# Design review: a minibinder for a Thorarchaeota DUF3788 protein

Target, a DUF3788 domain-containing protein from Candidatus Thorarchaeota, or possibly one domain of it: MKLDRLNTERIQLNVEIFVTKGDAEGSNDAPSNNEMMNFLGNRGGKMWKAITKYLSENYEFEPVREKDELDSTIRYRRSGKTLITFYPKKDELTVLIIFGKKEVEKFENSKDEFSPEIVELFENTNQYHDGRWLHIKVPPFEGFEDIRKLLRIKRKPKKGT

Starting design, a 63-residue minibinder: MTDEERAREIYFLMHRLGIEPPPADEPLPAIGDVEEAIARLPEEERRARRELIRELLALLEQQ

The predicted pose of the binder on its target:
């Protein structure tokens, strides 16, 4: 079987990722929220701050910076599970939430609680063997409450929302 | 690691490499198919992503 190359600009060599001088990638030496907000631009940075504050207050997943010279992927992981993935780029944040079969069923039963933008994204997202990959770009997306609800479908928060 | 967790990690790493995972109605990729796709990447990209490639191939060998 011949596997196709994705048309992905996220994987371009030497993307302007803010990689601090690292003694070891994956250490607790992550960029500050201010540094991230400046890199992501106004709208992406605002969304980043809202999501990461929500994660810290409601979940026990920890950020893991993926080792790579070409991108700055951040996954929030716990015990081999990933809750949410971030792809920061200059002036753009992409958020990835992967739904397995159980999460797809839950979303289908609660579509009326989501914005038309999220419903359209969900319905137009490719179904891979391992699940449905919801890529949410900021800008233009602005609906933090939708993201909070998507996360709740994937994992019940430790505390109330 | 469950079979489902391994498949998700394989697809995540393929996606990061810019290799499209197969559609839902096709089998999980064989390691040889992934190796051929990796070989088609530019050499400088393969060098920069050496650790990611090693992790991906190790997961595929566990299938």
């Amino acid at each position: 079987m011949k596997l196709d190359r994705l048309n992905t600009e996220r994987i371009q060599l030497n993307v302007e990722i803010f990689v601090t001088k690292g003694d070891a990638e994956g250490s607790n030496d992550a960029p500050s929220n201010n540094e991230m907000m400046n890199f992501l631009g106004n709208r992406g940075g605002k969304m980043w701050k809202a999501i990461t504050k929500y994660l810290s207050e409601n979940y026990e997943f920890e950020p893991v910076r993926e080792k790579d010279e070409l991108d700055s992927t951040i996954r929030y992981r716990r015990s081999g599970k990933t809750l949410i993935t971030f792809y920061p780029k200059k002036d753009e944040l992409t958020v990835l939430i992967i739904f397995g079969k159980k999460e797809v069923e839950k979303f289908e039963n609660s579509k009326d609680e989501f914005s038309p933008e999220i419903v359209e994204l969900f319905e137009n997202t490719n179904q891979y063997h391992d699940g449905r990959w919801l890529h949410i770009k900021v800008p233009p997306f602005e609906g933090f409450e939708d993201i909070r609800k998507l996360l709740r479908i994937k994992r019940k928060p430790k505390k109330g929302t | 690691m469950t079979d489902e967790e391994r498949a998700r990690e394989i697809y995540f790493l393929m996606h990061r490499l810019g290799i499209e995972p197969p559609p839902a109605d096709e089998p999980l990729p064989a390691i040889g198919d992934v190796e051929e796709a990796i070989a088609r990447l530019p050499e400088e990209e393969r060098r920069a992503r050496r650790e990611l490639i090693r992790e991906l191939l190790a997961l595929l060998e566990q299938q």

In the starting model, the binder's first helix lay across the target's Arg75 and Trp133, both on strands, and reached the target loop carrying Tyr128, His129 and Asp130. The binder's third helix and the residue after it met an acidic target loop containing Asp68, Leu70 and Asp71. The middle of the binder touched the target's N-terminal segment.

All structures and changes in binding described here were computed, and none was confirmed by measurement. Each candidate carried one or more replacements in the binder and was compared with the parent sequence, the best design up to that point.

## The acidic loop and the N-terminal segment

For glutamate in place of Leu52, the predicted outcome was a loss of affinity. The leucine, in the binder's fourth helix, had only grazed the target's Asp68, and the candidate could not be placed reliably on the target. A new carboxylate beside an acidic loop may have been repelled.

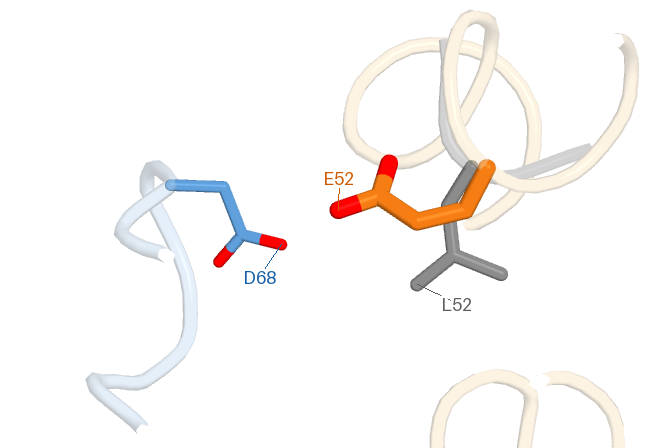
Glutamate in place of Leu52 near Asp68, with the old side chain gray, the new one orange and target residues blue, as in all close-ups. Each close-up shows one of several predicted models, with close polar atoms joined by dashes; the description keeps to bonds found in a majority of the models.

With arginine in place of Ile19, the binder's modelled hold became much looser. This loop isoleucine had rested against the target's Leu3, whereas the arginine candidate had no dependable binding geometry. A long, charged side chain was probably a poor substitute in a hydrophobic contact.

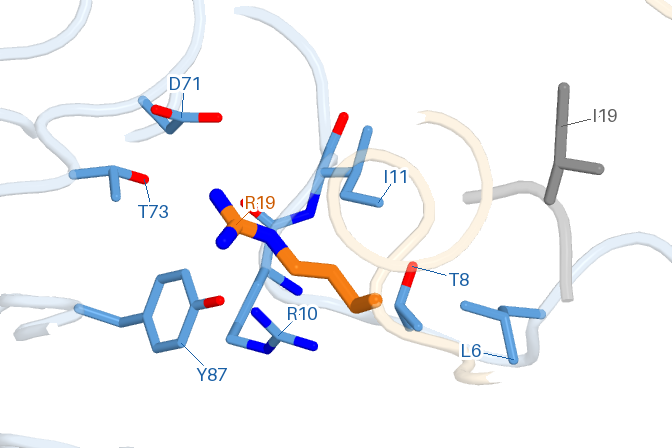
Arginine in place of Ile19, overlaid on the parent's pose, with target residues including Leu6, Arg10 and Ile11.

Looking at methionine in place of Arg49, the predicted binding verdict was unfavorable. From its loop after the third helix, the arginine had formed salt bridges with the target's Asp68 and Asp71 and lain against Leu70. The candidate's placement was uncertain. Methionine offers a long, flexible chain but no charge, which suggests that packing alone was insufficient here.

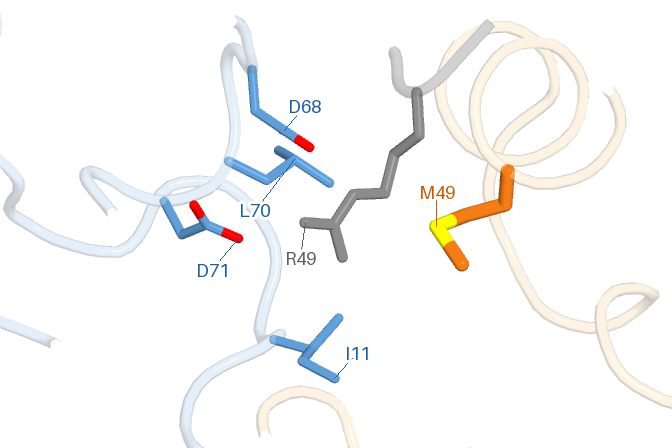
Methionine in place of Arg49, overlaid on the parent's pose, with the target's Asp68, Leu70 and Asp71.

## The first helix and Arg49

The form with asparagine in place of Phe12 was predicted to grip the target far less tightly. The ring, in the first helix, had covered the target's Glu66, Thr73 and Arg75. No reliable complex emerged with asparagine, whose small polar amide presumably could not supply the same broad packing surface.

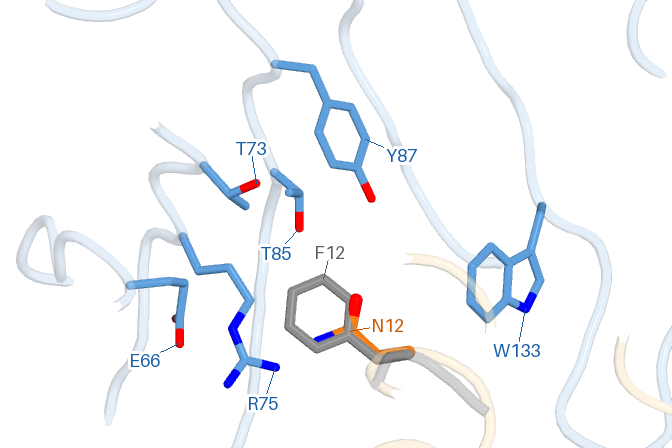
Asparagine in place of Phe12, overlaid on the parent's pose, with the target's Glu66, Thr73, Arg75 and Trp133.

Arginine in place of Tyr11 gave a large predicted loss of affinity. The tyrosine, also in the first helix, had lain along the target's Tyr128, His129 and Asp130. Arginine might in principle pair with that aspartate, but the modelling left its position unresolved. The loop seemed to suit a flat ring better than a flexible positive side chain.

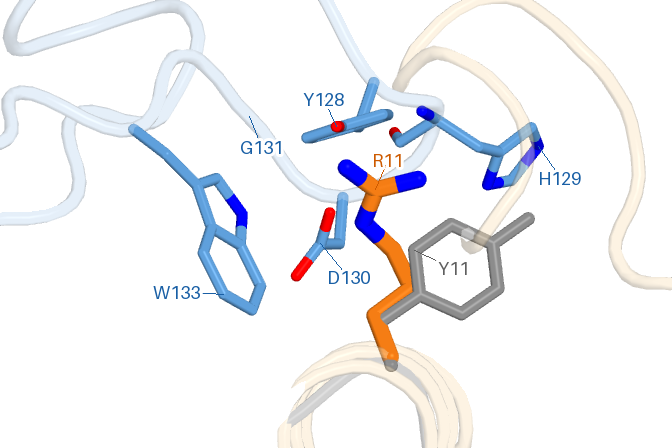
Arginine in place of Tyr11, overlaid on the parent's pose, with the target's Tyr128, His129, Asp130 and Trp133.

Changing to tryptophan in place of Arg49 loosened the computed hold considerably, and no trustworthy pose was found. Like methionine, tryptophan could not form the salt bridges to the target's Asp68 and Asp71. Its rigid bulk may also have fitted badly beside the target's Leu70, which would account for the larger penalty.

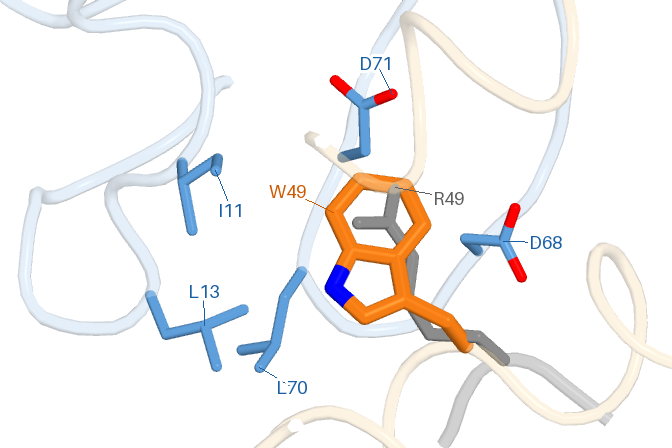
Tryptophan in place of Arg49, with the target's Asp68, Leu70 and Asp71.

For lysine in place of Tyr11, phenylalanine in place of Pro21 and tryptophan in place of Pro29, the predicted verdict was unfavorable. The binder's Pro21 had sat against the target's Tyr128, and Pro29 had brushed the target's Met1 and Leu3. The new arrangement was too uncertain to interpret. Losing the ring at position 11 echoed the arginine candidate, but removing two loop-stiffening prolines could equally have mattered.

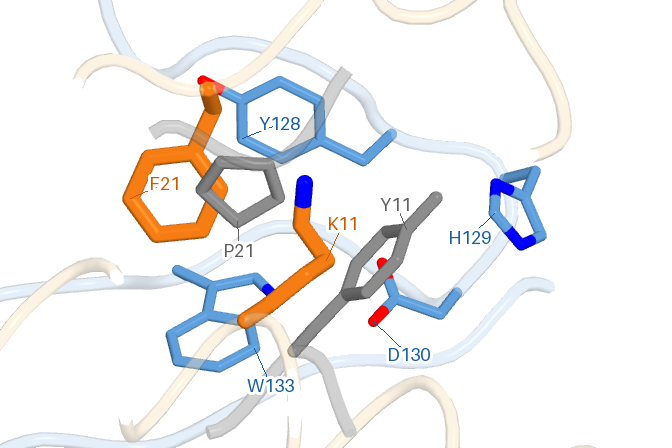
Lysine in place of Tyr11 and phenylalanine in place of Pro21, with the target's Tyr128, His129, Asp130 and Trp133.

## The second helix

With histidine in place of Ala37, the binder was expected to grip about as tightly as before. The alanine had touched the target's Leu3, while the larger histidine met the target's Arg5. The binder's Pro29 and Glu45 gained packing, but its Met14 and Leu41 lost some, and its Arg40 gave up a hydrogen bond to the backbone of Leu3. These exchanges apparently cancelled out, and the parent sequence was retained.

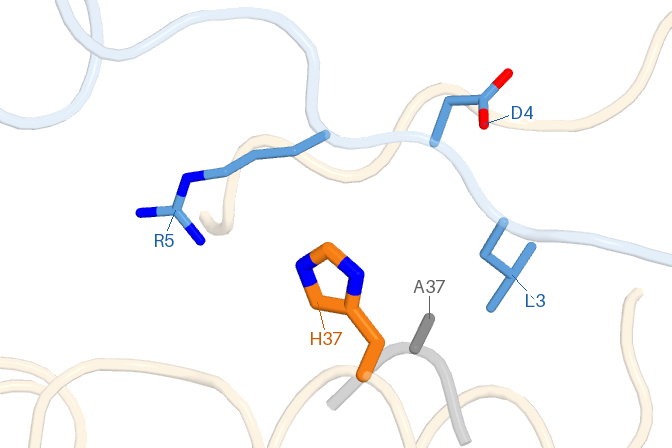
Histidine in place of Ala37, with the target's Leu3, Asp4 and Arg5.

## Around the target's Arg75

With glutamate in place of Phe12, the prediction was a loss of affinity. The ring's packing on the target's Glu66, Thr73 and Arg75 gave way to an uncertain pose. The penalty was smaller than with asparagine, perhaps because glutamate could attract Arg75, but neither polar residue appeared able to stand in for the ring.

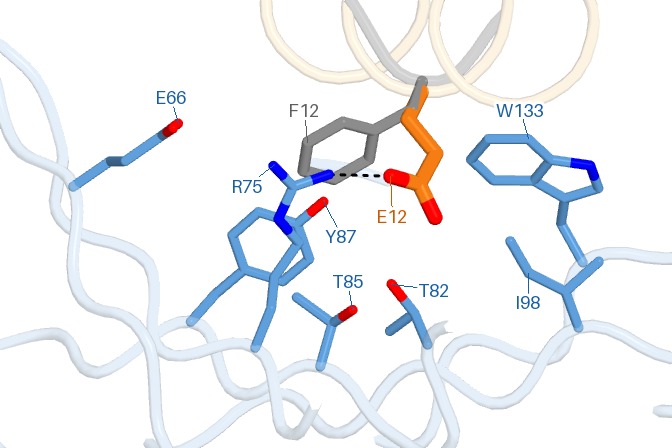
Glutamate in place of Phe12, with target residues including Glu66, Arg75, Thr85 and Trp133.

The effect of leucine in place of Glu9 was a much looser predicted hold. This first-helix glutamate had formed a salt bridge with the target's Arg75, and the candidate did not settle into a credible complex. Leucine is well suited to helices, so the missing charge partner was the likelier cause.

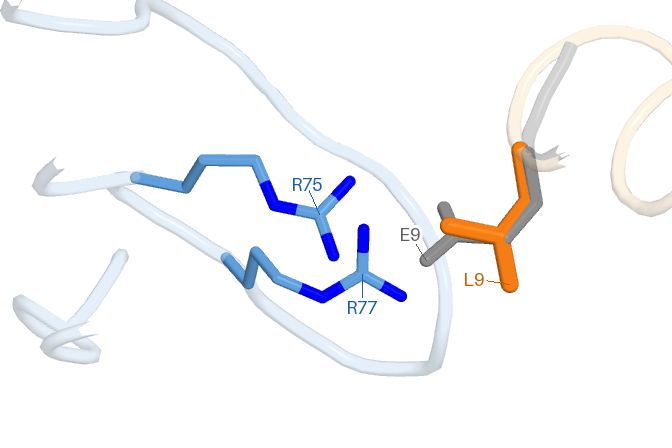
Leucine in place of Glu9, overlaid on the parent's pose, with the target's Arg75 and Arg77.

## The end of the first helix and the long loop

Taking alanine in place of Leu17, tyrosine in place of Glu20 and phenylalanine in place of Leu28 together, the computed verdict was neutral. Position 17 lost its faint touch on the target's Arg5 and Ile11, and position 28 left the target's His129. Tyr20 kept the packing on the target's Leu6 but lacked the backbone hydrogen bond to Asp4. The binder's His15 meanwhile traded the target's Leu6 and Arg10 for Tyr128. Individual gains and losses could have masked one another, and none of these replacements was kept.

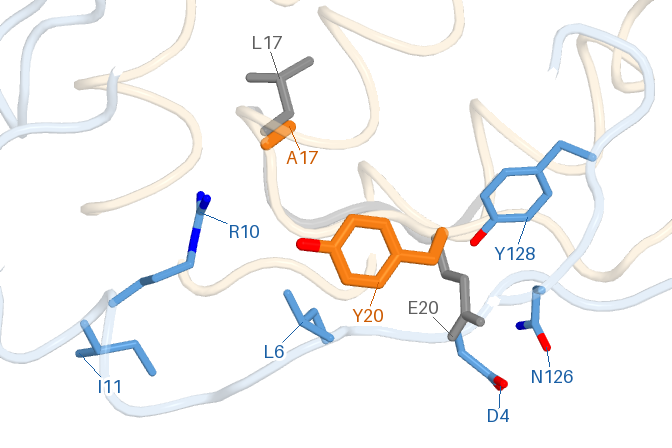
Tyrosine in place of Glu20 and alanine in place of Leu17, with target residues including Asp4, Leu6, Ile11 and Tyr128.

The candidate with tyrosine in place of Arg16 gripped far less tightly in the prediction. The arginine, late in the first helix, had made salt bridges with the target's Glu66 and Asp71. Tyrosine yielded no convincing pose, plausibly because a bulky neutral ring could not complement this cluster of acids.

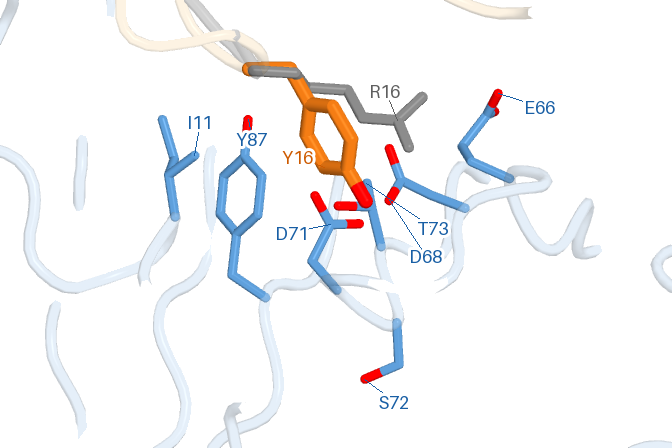
Tyrosine in place of Arg16, overlaid on the parent's pose, with the target's Glu66, Asp68, Asp71 and Thr73.

## The first helix and the loops flanking it

For proline in place of Phe12, isoleucine in place of Asp33 and lysine in place of Arg49, the predicted outcome was a large loss of affinity. The binder's Asp33 had hydrogen-bonded to the backbone of the target's Met1 and packed on Met1 and Leu3. No new contacts could be assigned with confidence. Proline was a natural suspect, since it removes the ring and disrupts helical hydrogen bonding, but the combination could not show whether lysine would serve at position 49.

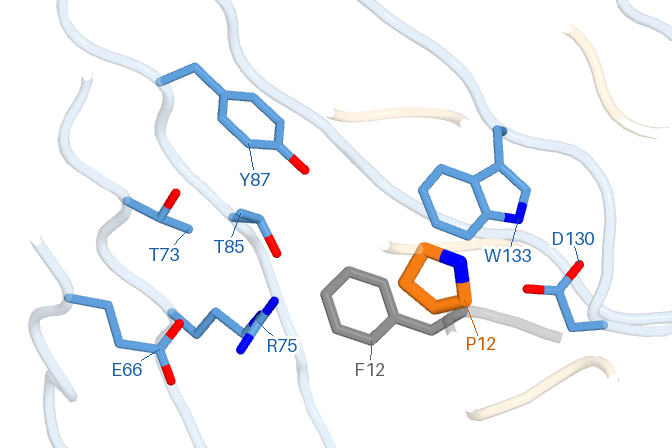
Proline in place of Phe12, with target residues including Thr73, Arg75, Thr85 and Trp133.

Changing to lysine in place of Arg16 tightened the modelled hold. Where arginine had paired with the target's Glu66 and Asp71, lysine formed a salt bridge with Asp68 and hydrogen bonds to Thr73 and the backbone of Asp71. The binder's Phe12 also shifted from the target's Glu66 and Thr73 onto Trp133, while its Ala24 lost a backbone hydrogen bond to Gln127. Read alongside the tyrosine result, this suggested that the site favored a positive charge, and that lysine's compact tip fitted it better. This candidate became the parent sequence.

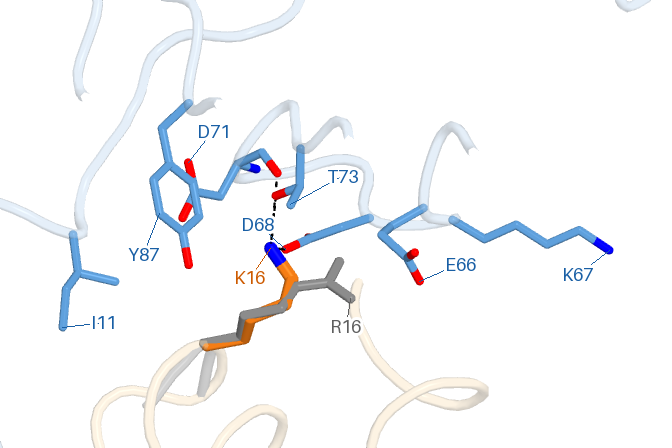
Lysine in place of Arg16, with the target's Glu66, Asp68, Asp71 and Thr73.

Looking at phenylalanine in place of Tyr11, phenylalanine in place of His15 and valine in place of Glu26, the predicted verdict was favorable. Position 11 kept the target's Asp130 and exchanged His129 for Trp133. Position 15 kept the target's Leu6 and Trp133 and added Tyr128 and His135, while position 26 remained marginal. The binder's Arg8 gained a salt bridge with the target's Asp130 and packing on Ile98, although Lys16 lost its hydrogen bond to the Asp71 backbone. Two nonpolar rings meeting the target's aromatic patch offered a reasonable explanation, but no replacement was tested alone. All three were carried forward.

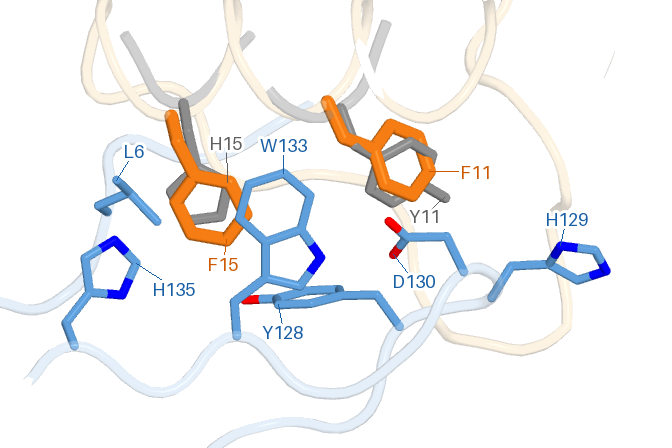
Phenylalanines in place of His15 and Tyr11, with target residues including Tyr128, Asp130, Trp133 and His135.

## The long loop and the second helix

The form with aspartate in place of Glu20, alanine in place of Pro22 and isoleucine in place of Leu41 was predicted to grip less tightly. In this parent, Glu20 had hydrogen-bonded to the target's Asn126 and Tyr128. Aspartate, one carbon shorter, made neither bond. Ala22 and Ile41 only skimmed the target's Leu3 and Arg5, respectively, where their predecessors had packed, and the binder's Phe15 lost the target's His135. Shorter reach at position 20 may have contributed, but its share could not be separated.

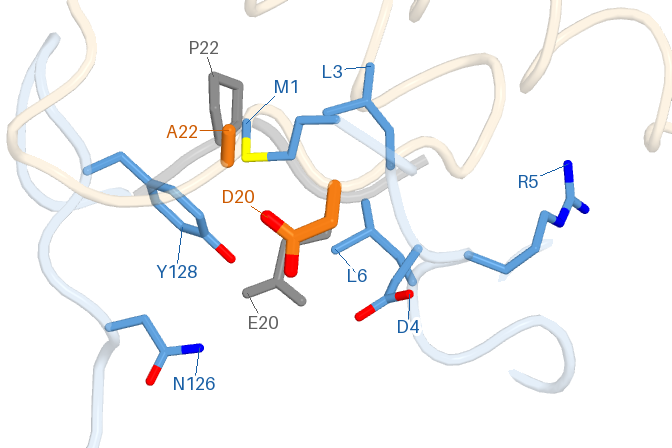
Aspartate in place of Glu20 and alanine in place of Pro22, with the target's Leu3, Asp4, Asn126 and Tyr128.

Leucine in place of Ala37 brought a computed loss of affinity. The alanine had by then scarcely reached the target's Leu3, whereas leucine packed on Leu3, Leu6 and Thr8. Some other contacts appeared too, but the binder's Phe12 lost the target's Trp133, and its Phe15 and Gly18 lost their contacts with Leu6. Since histidine had been tolerated in an earlier parent, size alone was an unlikely cause. Leucine's particular packing may have come at the expense of more useful contacts.

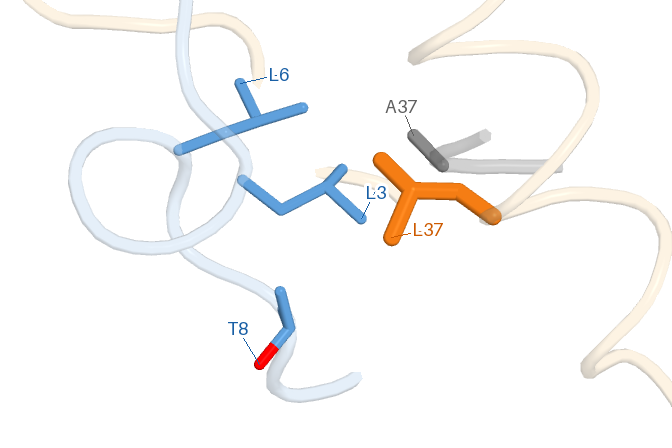
Leucine in place of Ala37, with the target's Leu3, Leu6 and Thr8.

With serine in place of Ala24, the predicted hold was neither appreciably tighter nor looser. Both small residues lay against the target's Gln127 and Tyr128, and the added hydroxyl found no new hydrogen bond on the target. Alanine was retained.

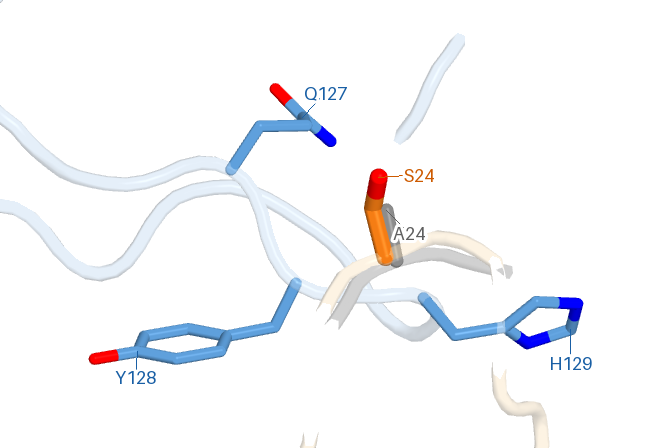
Serine in place of Ala24, with the target's Gln127, Tyr128 and His129.

## The start of the fourth helix

For proline in place of Arg50, the predicted binding verdict was favorable. The arginine had made no consistent contact, whereas proline packed on the target's Glu69. The binder's Arg49 also met Glu69, and the backbone of its Glu51 hydrogen-bonded to it. Farther away, the binder's Glu9 gained a salt bridge with the target's Arg77, while its Phe12 lost Thr73 and its Lys16 lost a salt bridge with Asp71. Proline often fits the start of a helix, and here it may have organized the following backbone amides to receive the target's glutamate. The replacement was kept.

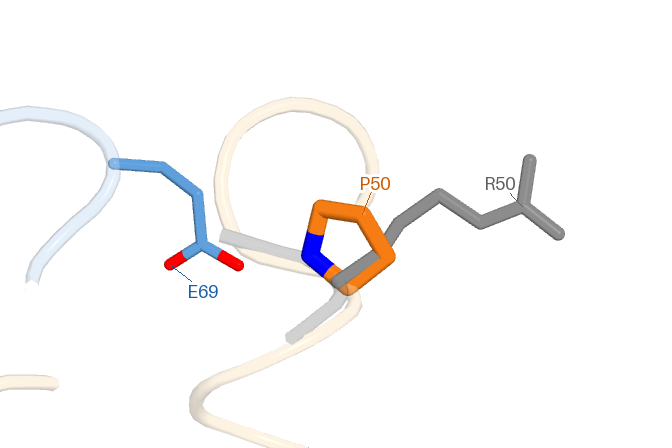
Proline in place of Arg50, with the target's Glu69.

## The complex as a whole

The best design carried Phe11, Phe15, Lys16, Val26 and Pro50. It was predicted to bind far better than the starting design, and its interface was modelled with confidence.

Final sequence: MTDEERAREIFFLMFKLGIEPPPADVPLPAIGDVEEAIARLPEEERRARPELIRELLALLEQQ

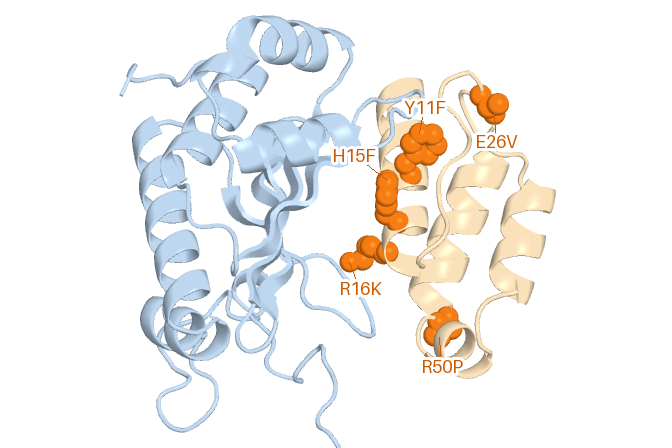
The whole final complex, with the target pale blue, the binder pale orange and the side chains that differ from the start as orange spheres.

## What the target wants from a binder

The predictions favored an aromatic face on the binder's first helix, with Phe11, Phe12 and Phe15 gathered around the target's Trp133. Position 12 also covered the target's Arg75 and Thr85, and position 15 reached Tyr128 and His135. The evidence for a ring was most direct at positions 11 and 12, since Phe15 arrived only in combination.

Around that face, the models favored complementary charges: the binder's Glu9 against the target's Arg75 and Arg77, Lys16 against Asp68, and Arg49 against Asp68 and Asp71. Proline was preferred at position 50, where the start of the fourth helix met the target's Glu69. The binder's Arg8 paired with the target's Asp130 but was never varied, and its Glu20 reached the target's Asn126 and Tyr128 but was never varied alone.

The predictions argued against small polar or acidic residues at position 12, arginine at 11 or 19, neutral replacements at 9, 16 or 49, and glutamate at 52. Extra packing on the target's N-terminal segment from position 37 brought no predicted gain.